Designing a minibinder against the CTCK domain of Cerberus

A site built largely from beta strands poses a double chemical problem. Exposed backbone groups need hydrogen-bond partners at the right distance and angle, while nearby nonpolar side chains need covering without crowding. Here the site lies on the CTCK domain of Cerberus from Xenopus tropicalis, and the binder has 93 residues.

Target sequence: CKTLPFTQNIVHENCDRMVIQNNLCFGKCISLHVPNQQDRRNTCAHCLPSKFTLNHLALNCTGSNNVVKVVMMVEECACEAHKNN

Starting binder: DPEFEIDENGRLVRTITETILLKVKDPDGNEYEEEVEATIKIYEIDDEGGLFYAEVIFSEGIPGNPDYTQGSASANNVSPDEFIEIILEALKQ

A model of the two together, with the target as the first chain:
């Protein structure tokens, strides 16, 4: 489980496209066996952001409405155990 | 887009199966292309934040690592179509 860099396009209707550099999380996570819990669906691990910042991006839009997008800027990824949702 | 369905756990999921050509190096350094079938399940976690989570399933693993039969990915502020394309590009290299 690791960060992968990608070029992210921030798009909103009637706004100029904004291009940023971000990371996504990608990779294998092993299923964990919990000795006191036999529901293996509760031990599934997912590759998720573990360290990030929030970036507020103001898009250049037509008309009087300004659009601000809040983007998670991923810095680190880790396998997180999840309950079955 | 109506391509999202509700799964048995009440989550919105989009499922796509694609055959991908991957570049593989053998131990001698020769490069080959092999076809790998990948099933991508995309879940919407937070529709206001555009946060998506994906499970990537390789039914037979990947060349050079047959034990790699499942992976995951996550991204925010992307469309489902963009997320799929990013995943497919990441799988190629």
């Amino acid at each position: 489980c690791k960060t992968l860099p990608f070029t992210q396009n921030i798009v909103h209707e009637n706004c100029d496209r904004m291009v940023i550099q971000n990371n996504l999380c990608f990779g294998k996570c092993i299923s964990l066996h919990v000795p006191n819990q036999q529901d293996r669906r509760n031990t599934c691990a997912h590759c998720l952001p573990s360290k990030f910042t929030l970036n507020h991006l103001a898009l250049n839009c037509t008309g009087s409405n300004n659009v601000v997008k809040v983007v998670m800027m991923v810095e680190e990824c880790a396998c997180e155990a999840h309950k079955n949702n | 887009d109506p391509e999202f369905e509700i799964d048995e756990n009440g989550r919105l999921v989009r499922t796509i199966t694609e055959t991908i050509l991957l570049k593989v190096k053998d131990p001698d350094g020769n490069e080959y292309e092999e076809e790998v079938e990948a099933t991508i399940k995309i879940y919407e976690i937070d529709d206001e934040g555009g946060l998506f989570y994906a499970e990537v399933i390789f039914s037979e693993g990947i060349p050079g690592n047959p034990d790699y039969t499942q992976g995951s990915a996550s991204a925010n502020n992307v469309s489902p179509d963009e997320f799929i394309e990013i995943i497919l590009e990441a799988l190629k290299q």

All structures and binding changes here come from a computer model judging predicted interfaces, and none is measured.

At the start, the binder's fourth strand pairs with the target backbone, S72 with target G27 and S74 with target C25. Binder N76 and N77 add hydrogen bonds, and the binder's helix covers target F6, L24 and F26. Each design makes several swaps in the template, meaning the best design so far, and is compared with it. Residues belong to the binder unless marked as the target's.

Design 1. What do N9K, A73T and E82P do? Result: The set is predicted to be harmful, and the start remains the template. In the template, loop residue N9 rests against target N85, strand residue A73 meets target F26, and helix residue E82 grazes target N9. The variant cannot be placed reliably, so its contacts offer no explanation.

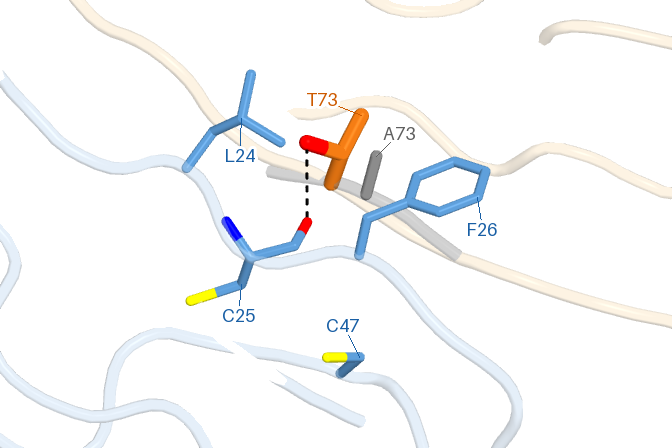
A73T near target L24, C25, F26 and C47, with the old side chain gray, the new one orange and target residues blue. The close-ups each come from a single predicted structure, whose polar contacts are dashed; the text follows the consensus of the predictions, so the two can differ.

Design 2. How do G71D, S72Q, A73F and I86A fare? Result: They are predicted to be harmless but no help, so the template stays. On the fourth strand, D71 gains a hydrogen bond to the backbone of target K28, Q72 keeps the strand pairing, and F73 still meets target F26. In the helix, the small A86 gives up target F6 and only brushes target L24, while L91 loses target F26. Gains and losses may cancel.

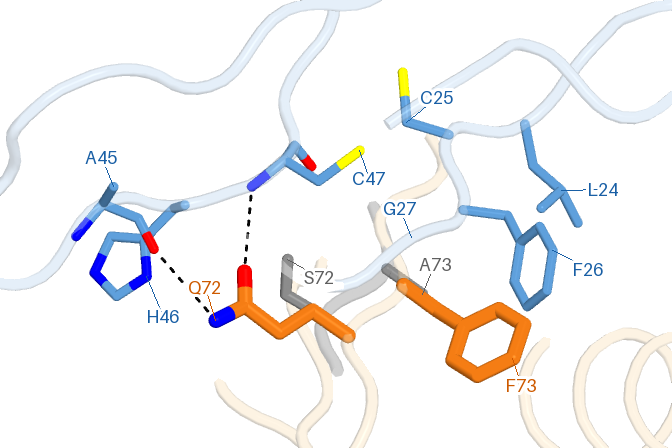
S72Q and A73F beside target F26, G27, H46 and C47.

Design 3. What follows from I6L, N9F, Y53F and I86L? Result: The modelled interface improves, and this becomes the template. On the third strand, F53 lacks tyrosine's hydroxyl and loses the hydrogen bond to target H46, yet stays against that residue, so the bond appears dispensable. L86 covers target F6 and L24 as isoleucine did. Loop residues L6 and F9 make no lasting contact, and the source of the gain is unclear.

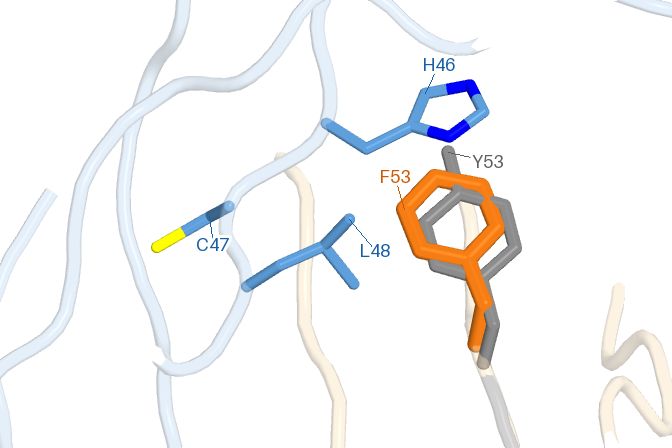
Y53F next to target H46, C47 and L48.

Design 4. What about A73S, V78N and A90V? Result: The modelled interface deteriorates sharply, and the swaps are dropped. In the template, A73 and helix residue A90 both touch target F26, while loop residue V78 touches target F6. Polar groups or extra bulk beside these rings could be costly, but with no trustworthy pose this is conjecture.

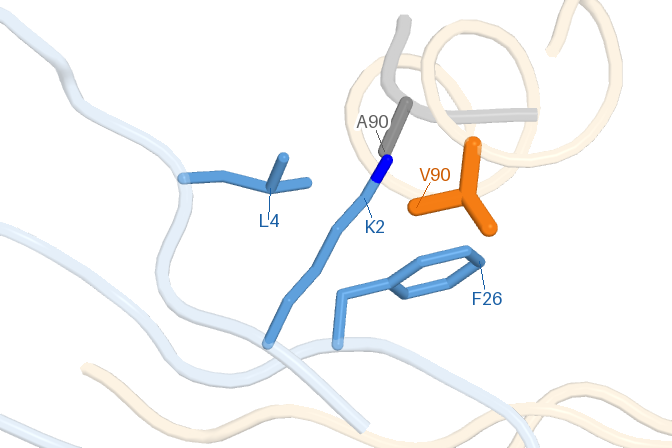
A90V near target K2, L4 and F26, with the variant laid onto the earlier design's pose.

Design 5. Where do S74L, A75I and L86M lead? Result: The combination is predicted to be harmful and is set aside. L74 reaches target P49 and M72, I75 reaches target F6 and L24, and M86 keeps leucine's partners. However, the backbone bonds from position 74 to target C25 and from S72 to target G27 disappear. The bulkier strand seems to buy nonpolar contact at the expense of pairing.

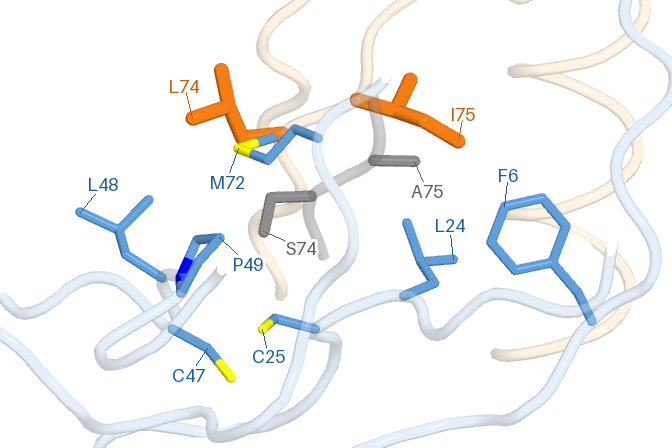
S74L and A75I among target F6, L24, C25, P49 and M72.

Design 6. What is the effect of E3K and G71K? Result: The pair is predicted to be helpful and enters the template. G71 only skimmed target G27, whereas K71 lies against target F26, plausibly using the nonpolar stem of its side chain. Meanwhile Y68 loses target K28 and A73 loses target F26. K3 makes no steady contact, but the pair also shifts the overall charge, so neither swap can claim the gain alone.

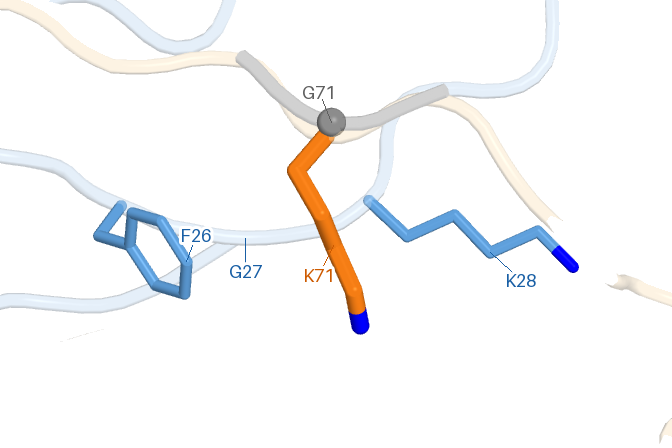
G71K alongside target F26, G27 and K28.

Design 7. How does the template respond to D7P, G10P and S74V? Result: The modelled interface improves, and all three are carried forward. V74 gives up serine's hydrogen bond to target C47 but keeps the pairing with target C25 and touches target L48 and P49. Valine favors strands and may fit where the longer leucine did not. The prolines hardly contact the target but may stiffen the N-terminal loop, where P2 now meets target F52 and F4 meets target L48 and P49.

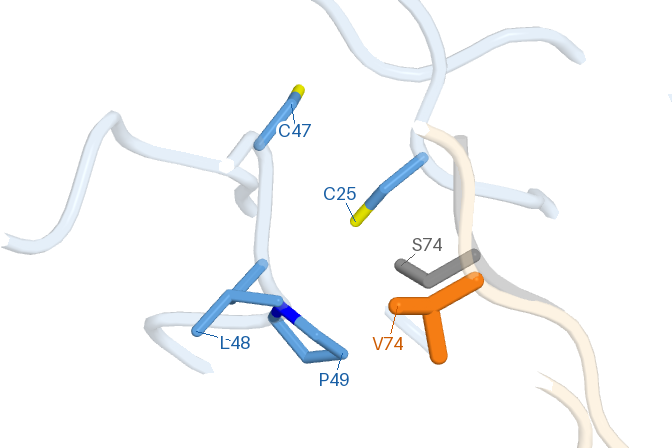
S74V beside target C25, C47, L48 and P49.

Design 8. What comes of D67N, K71P and N77D? Result: These swaps are predicted to be very harmful and are discarded. D67 only grazed target K28, but K71 lay along target F26, G27 and K28, and N77 bonded to target Q8 and V70. No dependable pose emerges. Proline may distort the strand, and aspartate lacks the side-chain donor that asparagine can offer the backbone carbonyl of target V70.

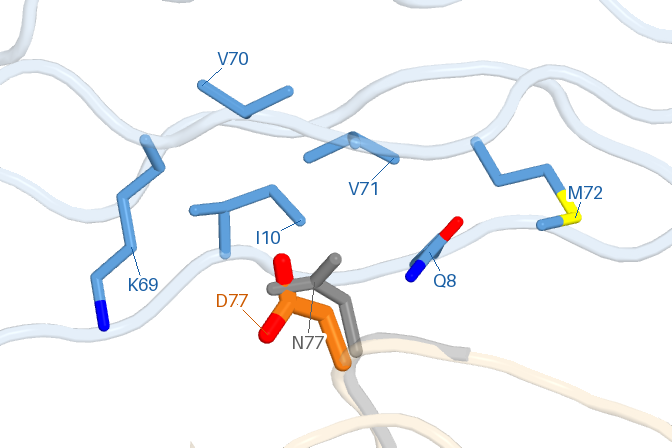
N77D near target Q8, I10, V70 and V71.

Design 9. And P2V, L6N, E8D and N76M? Result: A large deterioration of the modelled interface leaves the template in place. There, P2 touches target F52, L6 touches target H46 and H82, and E8 is peripheral. N76 hydrogen-bonds to the backbone of target M72, which a methionine side chain could not do. The variant's placement is too uncertain to identify a cause.

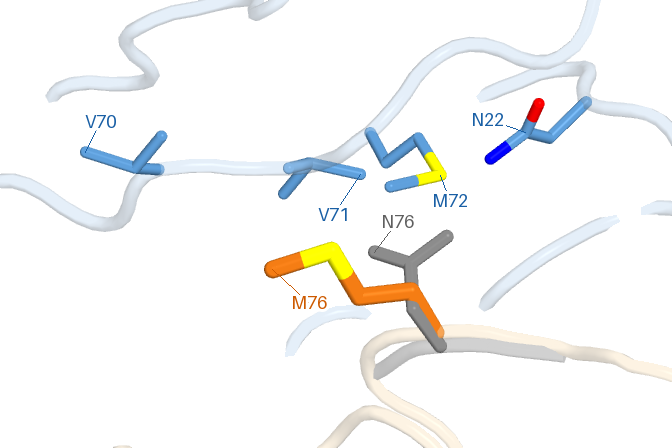
N76M near target N22, V70, V71 and M72.

Design 10. What happens with F4M and L51M? Result: The modelled interface deteriorates, so neither is kept. On the third strand, M51 makes fuller contact with target M72 than leucine did. But M4 loses target L48 and P49, and P2 and L6 also leave their partners. This suggests that the ring of F4 helps hold the whole N-terminal loop down.

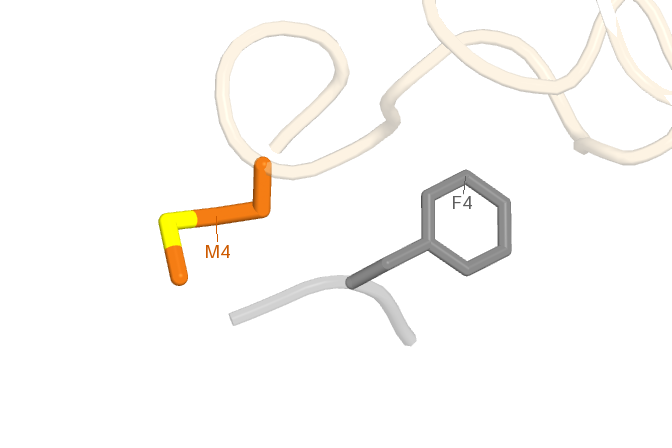
F4M, with the old binder laid onto the new pose and no target residue close enough to draw.

Design 11. How do L6I, F53M and D67G turn out? Result: They are predicted to be strongly harmful, and the template stands. The binder shifts position. M53 keeps target H46 but loses target L48, I6 leaves target H46 and H82, and G67 loses a faint contact with target K28. P2 and F4 detach as well. A flexible methionine may cover this patch less well than a flat ring, although I6 could also be responsible.

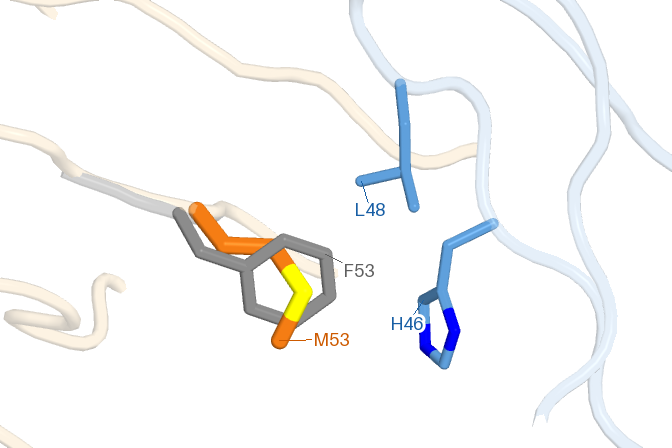
F53M beside target H46 and L48.

Design 12. What do F9Y, P66I, S72K and L86M bring? Result: The modelled interface deteriorates greatly, and none is retained. K72 still pairs with target G27 and lies against target H46 and C47, but loses serine's hydrogen bond to the latter's backbone. Y9 and I66 lose marginal contacts, while M86 keeps its partners. Despite a new salt bridge from D67 to target K28, F53 loses target L48 and V78 loses target F6. The missing bond and weaker nonpolar cover may both matter.

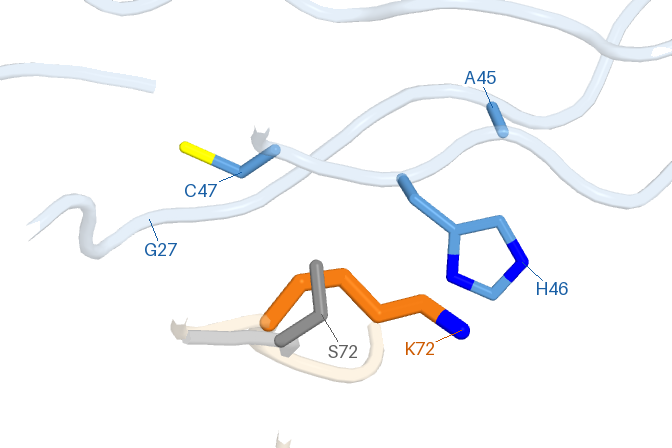
S72K near target G27, A45, H46 and C47.

Design 13. What changes with P2V, F4P, F9R and L91I? Result: This set is predicted to be very harmful and is dropped. V2 only brushes target F52, R9 makes no steady contact, and F53 loses target L48. P4 also leaves target L48 but meets target P49, F52 and M72, while I91 stays on target F26. Uncovering that leucine may contribute, though the contacts hardly explain so large a loss.

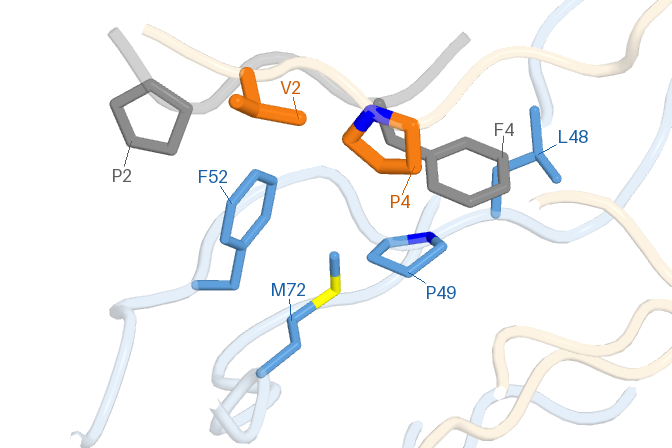
F4P and P2V by target L48, P49, F52 and M72.

Design 14. How do D1G, L51V and V56I compare? Result: The trio is predicted to be helpful and becomes the template. Position 1 has no steady contact before or after. On the third strand, V51 gives up a light touch on target M72, and I56 just reaches target F26. These small changes do not account for the gain.

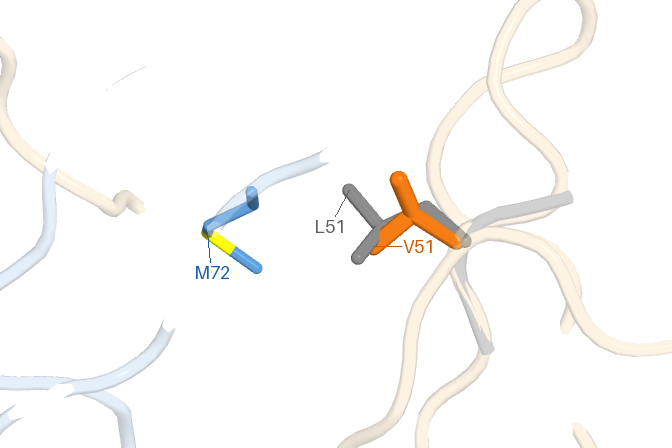
L51V near target M72.

Design 15. What results from F9Q, S72D and A90S? Result: The modelled interface deteriorates, and the template is unchanged. D72 keeps serine's bonds and adds one to target H46, while Q9 loses a faint contact with target N85. S90 still touches target F26, but A73 loses that ring and L86 loses target L24. A hydroxyl may sit poorly in this nonpolar patch, and the extra hydrogen bond does not rescue the set.

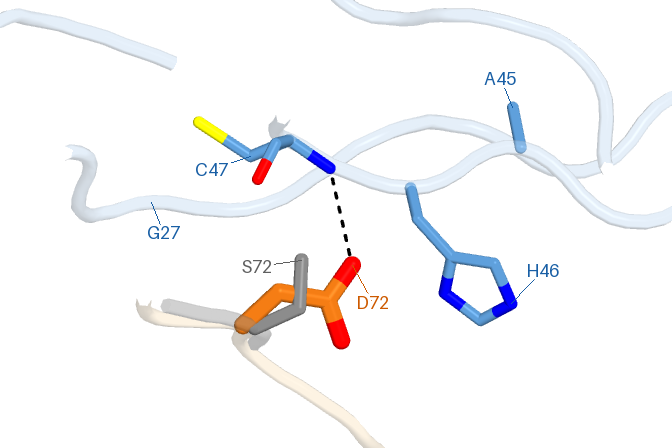
S72D beside target G27, A45, H46 and C47.

Design 16. What about F4K, F9T, F53I and Q70T? Result: The swaps are predicted to be severely harmful and are not kept. In the template, F4 spans target L48, P49, F52 and M72. K4 holds none of them, and P2 leaves target F52. I53 keeps target H46 but loses target L48, while T9 and T70 shed only light contacts. Removing both rings from this largely nonpolar surface is the likely cost.

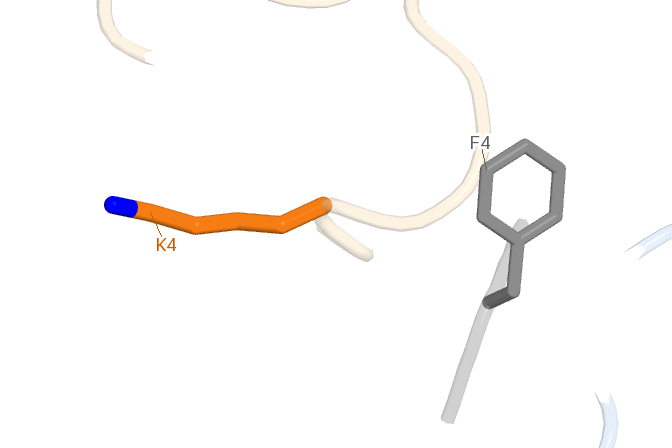
F4K, with the old binder laid onto the new pose and no target residue near enough to show.

Design 17. Where do P2L, P27K, T69E and S79T take the design? Result: The modelled interface holds about level, so the template stays. All four lie in loops. L2 keeps target F52 and adds target L54, while E69 trades target K28 for glancing contact with target C29 and I30. Positions 27 and 79 make no lasting contact either way. These edges seem to tolerate some variation.

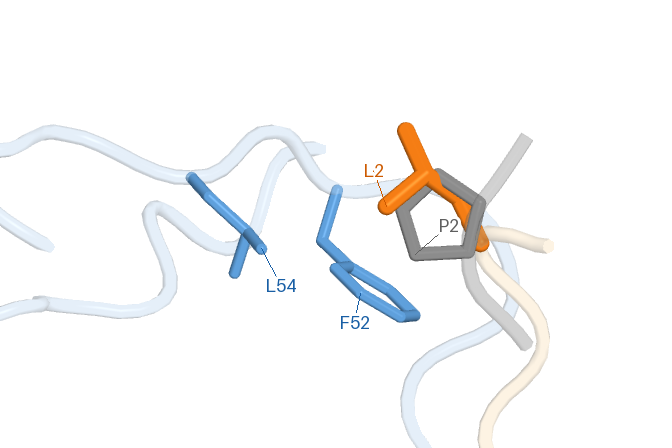
P2L against target F52 and L54.

Design 18. What do I42V, G49L and P80V do? Result: They are predicted to be harmless, with no gain to carry forward. Loop residue L49 reaches target V70, which glycine did not, but V74 loses target L48. Strand position 42 and helix position 80 stay out of steady contact. One nonpolar contact may simply offset the other.

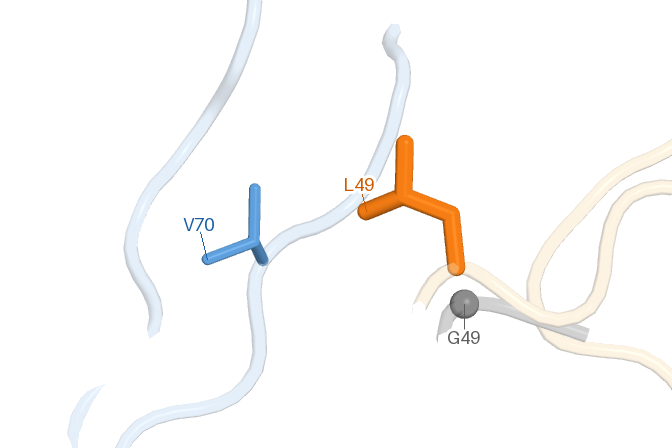
G49L next to target V70.

Design 19. How do V74I, N77D and A90L fare? Result: The modelled interface deteriorates steeply, and the swaps are discarded. I74 keeps the strand pairing but loses target L48. D77 touches target I10, abandoning asparagine's bonds to target Q8 and V70 and its contact with target V71. L90 adds target L4 to target F26, while L86 loses target L24. Both designs containing N77D fare very poorly, which casts suspicion on it, though it never appears alone.

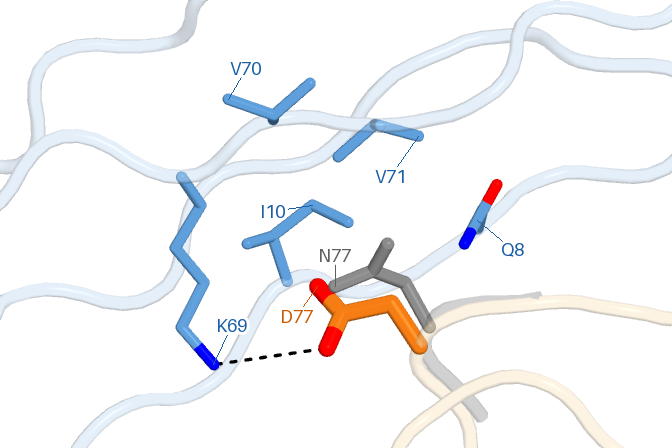
N77D among target Q8, I10, K69, V70 and V71.

The best overall is design 14, whose predicted interface is confident and far better than the start's. It accumulates the swaps of designs 3, 6, 7 and 14.

Final binder: GPKFELPEFPRLVRTITETILLKVKDPDGNEYEEEVEATIKIYEIDDEGGVFFAEIIFSEGIPGNPDYTQKSAVANNVSPDEFIELILEALKQ

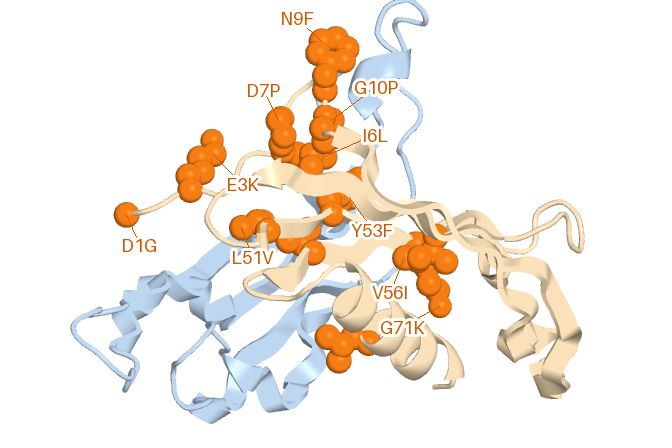
The final complex, with the target pale blue, the binder pale orange and side chains that differ from the start as orange spheres.

What does this target want? Because swaps come in groups, each preference is an inference. The predictions favor an intact strand pairing from binder positions 72 and 74 to target G27 and C25. Position 72 suits a side chain that can bond to the backbone of target C47, such as serine, and position 74 suits compact valine. Asparagines at 76 and 77 supply bonds to the backbone of target M72 and V70.

Around that strand, the predictions favor nonpolar cover: phenylalanine at 4 for target L48, P49, F52 and M72, phenylalanine at 53 for target H46 and L48, and proline or leucine at 2 for target F52. L6 covers target H46 and H82, V78 and L86 cover target F6, and K71, A73, A90 and L91 surround target F26. The predictions argue against removing either phenylalanine ring, placing proline or too much bulk in the pairing strand, putting aspartate at 77, or changing the small, nonpolar A90.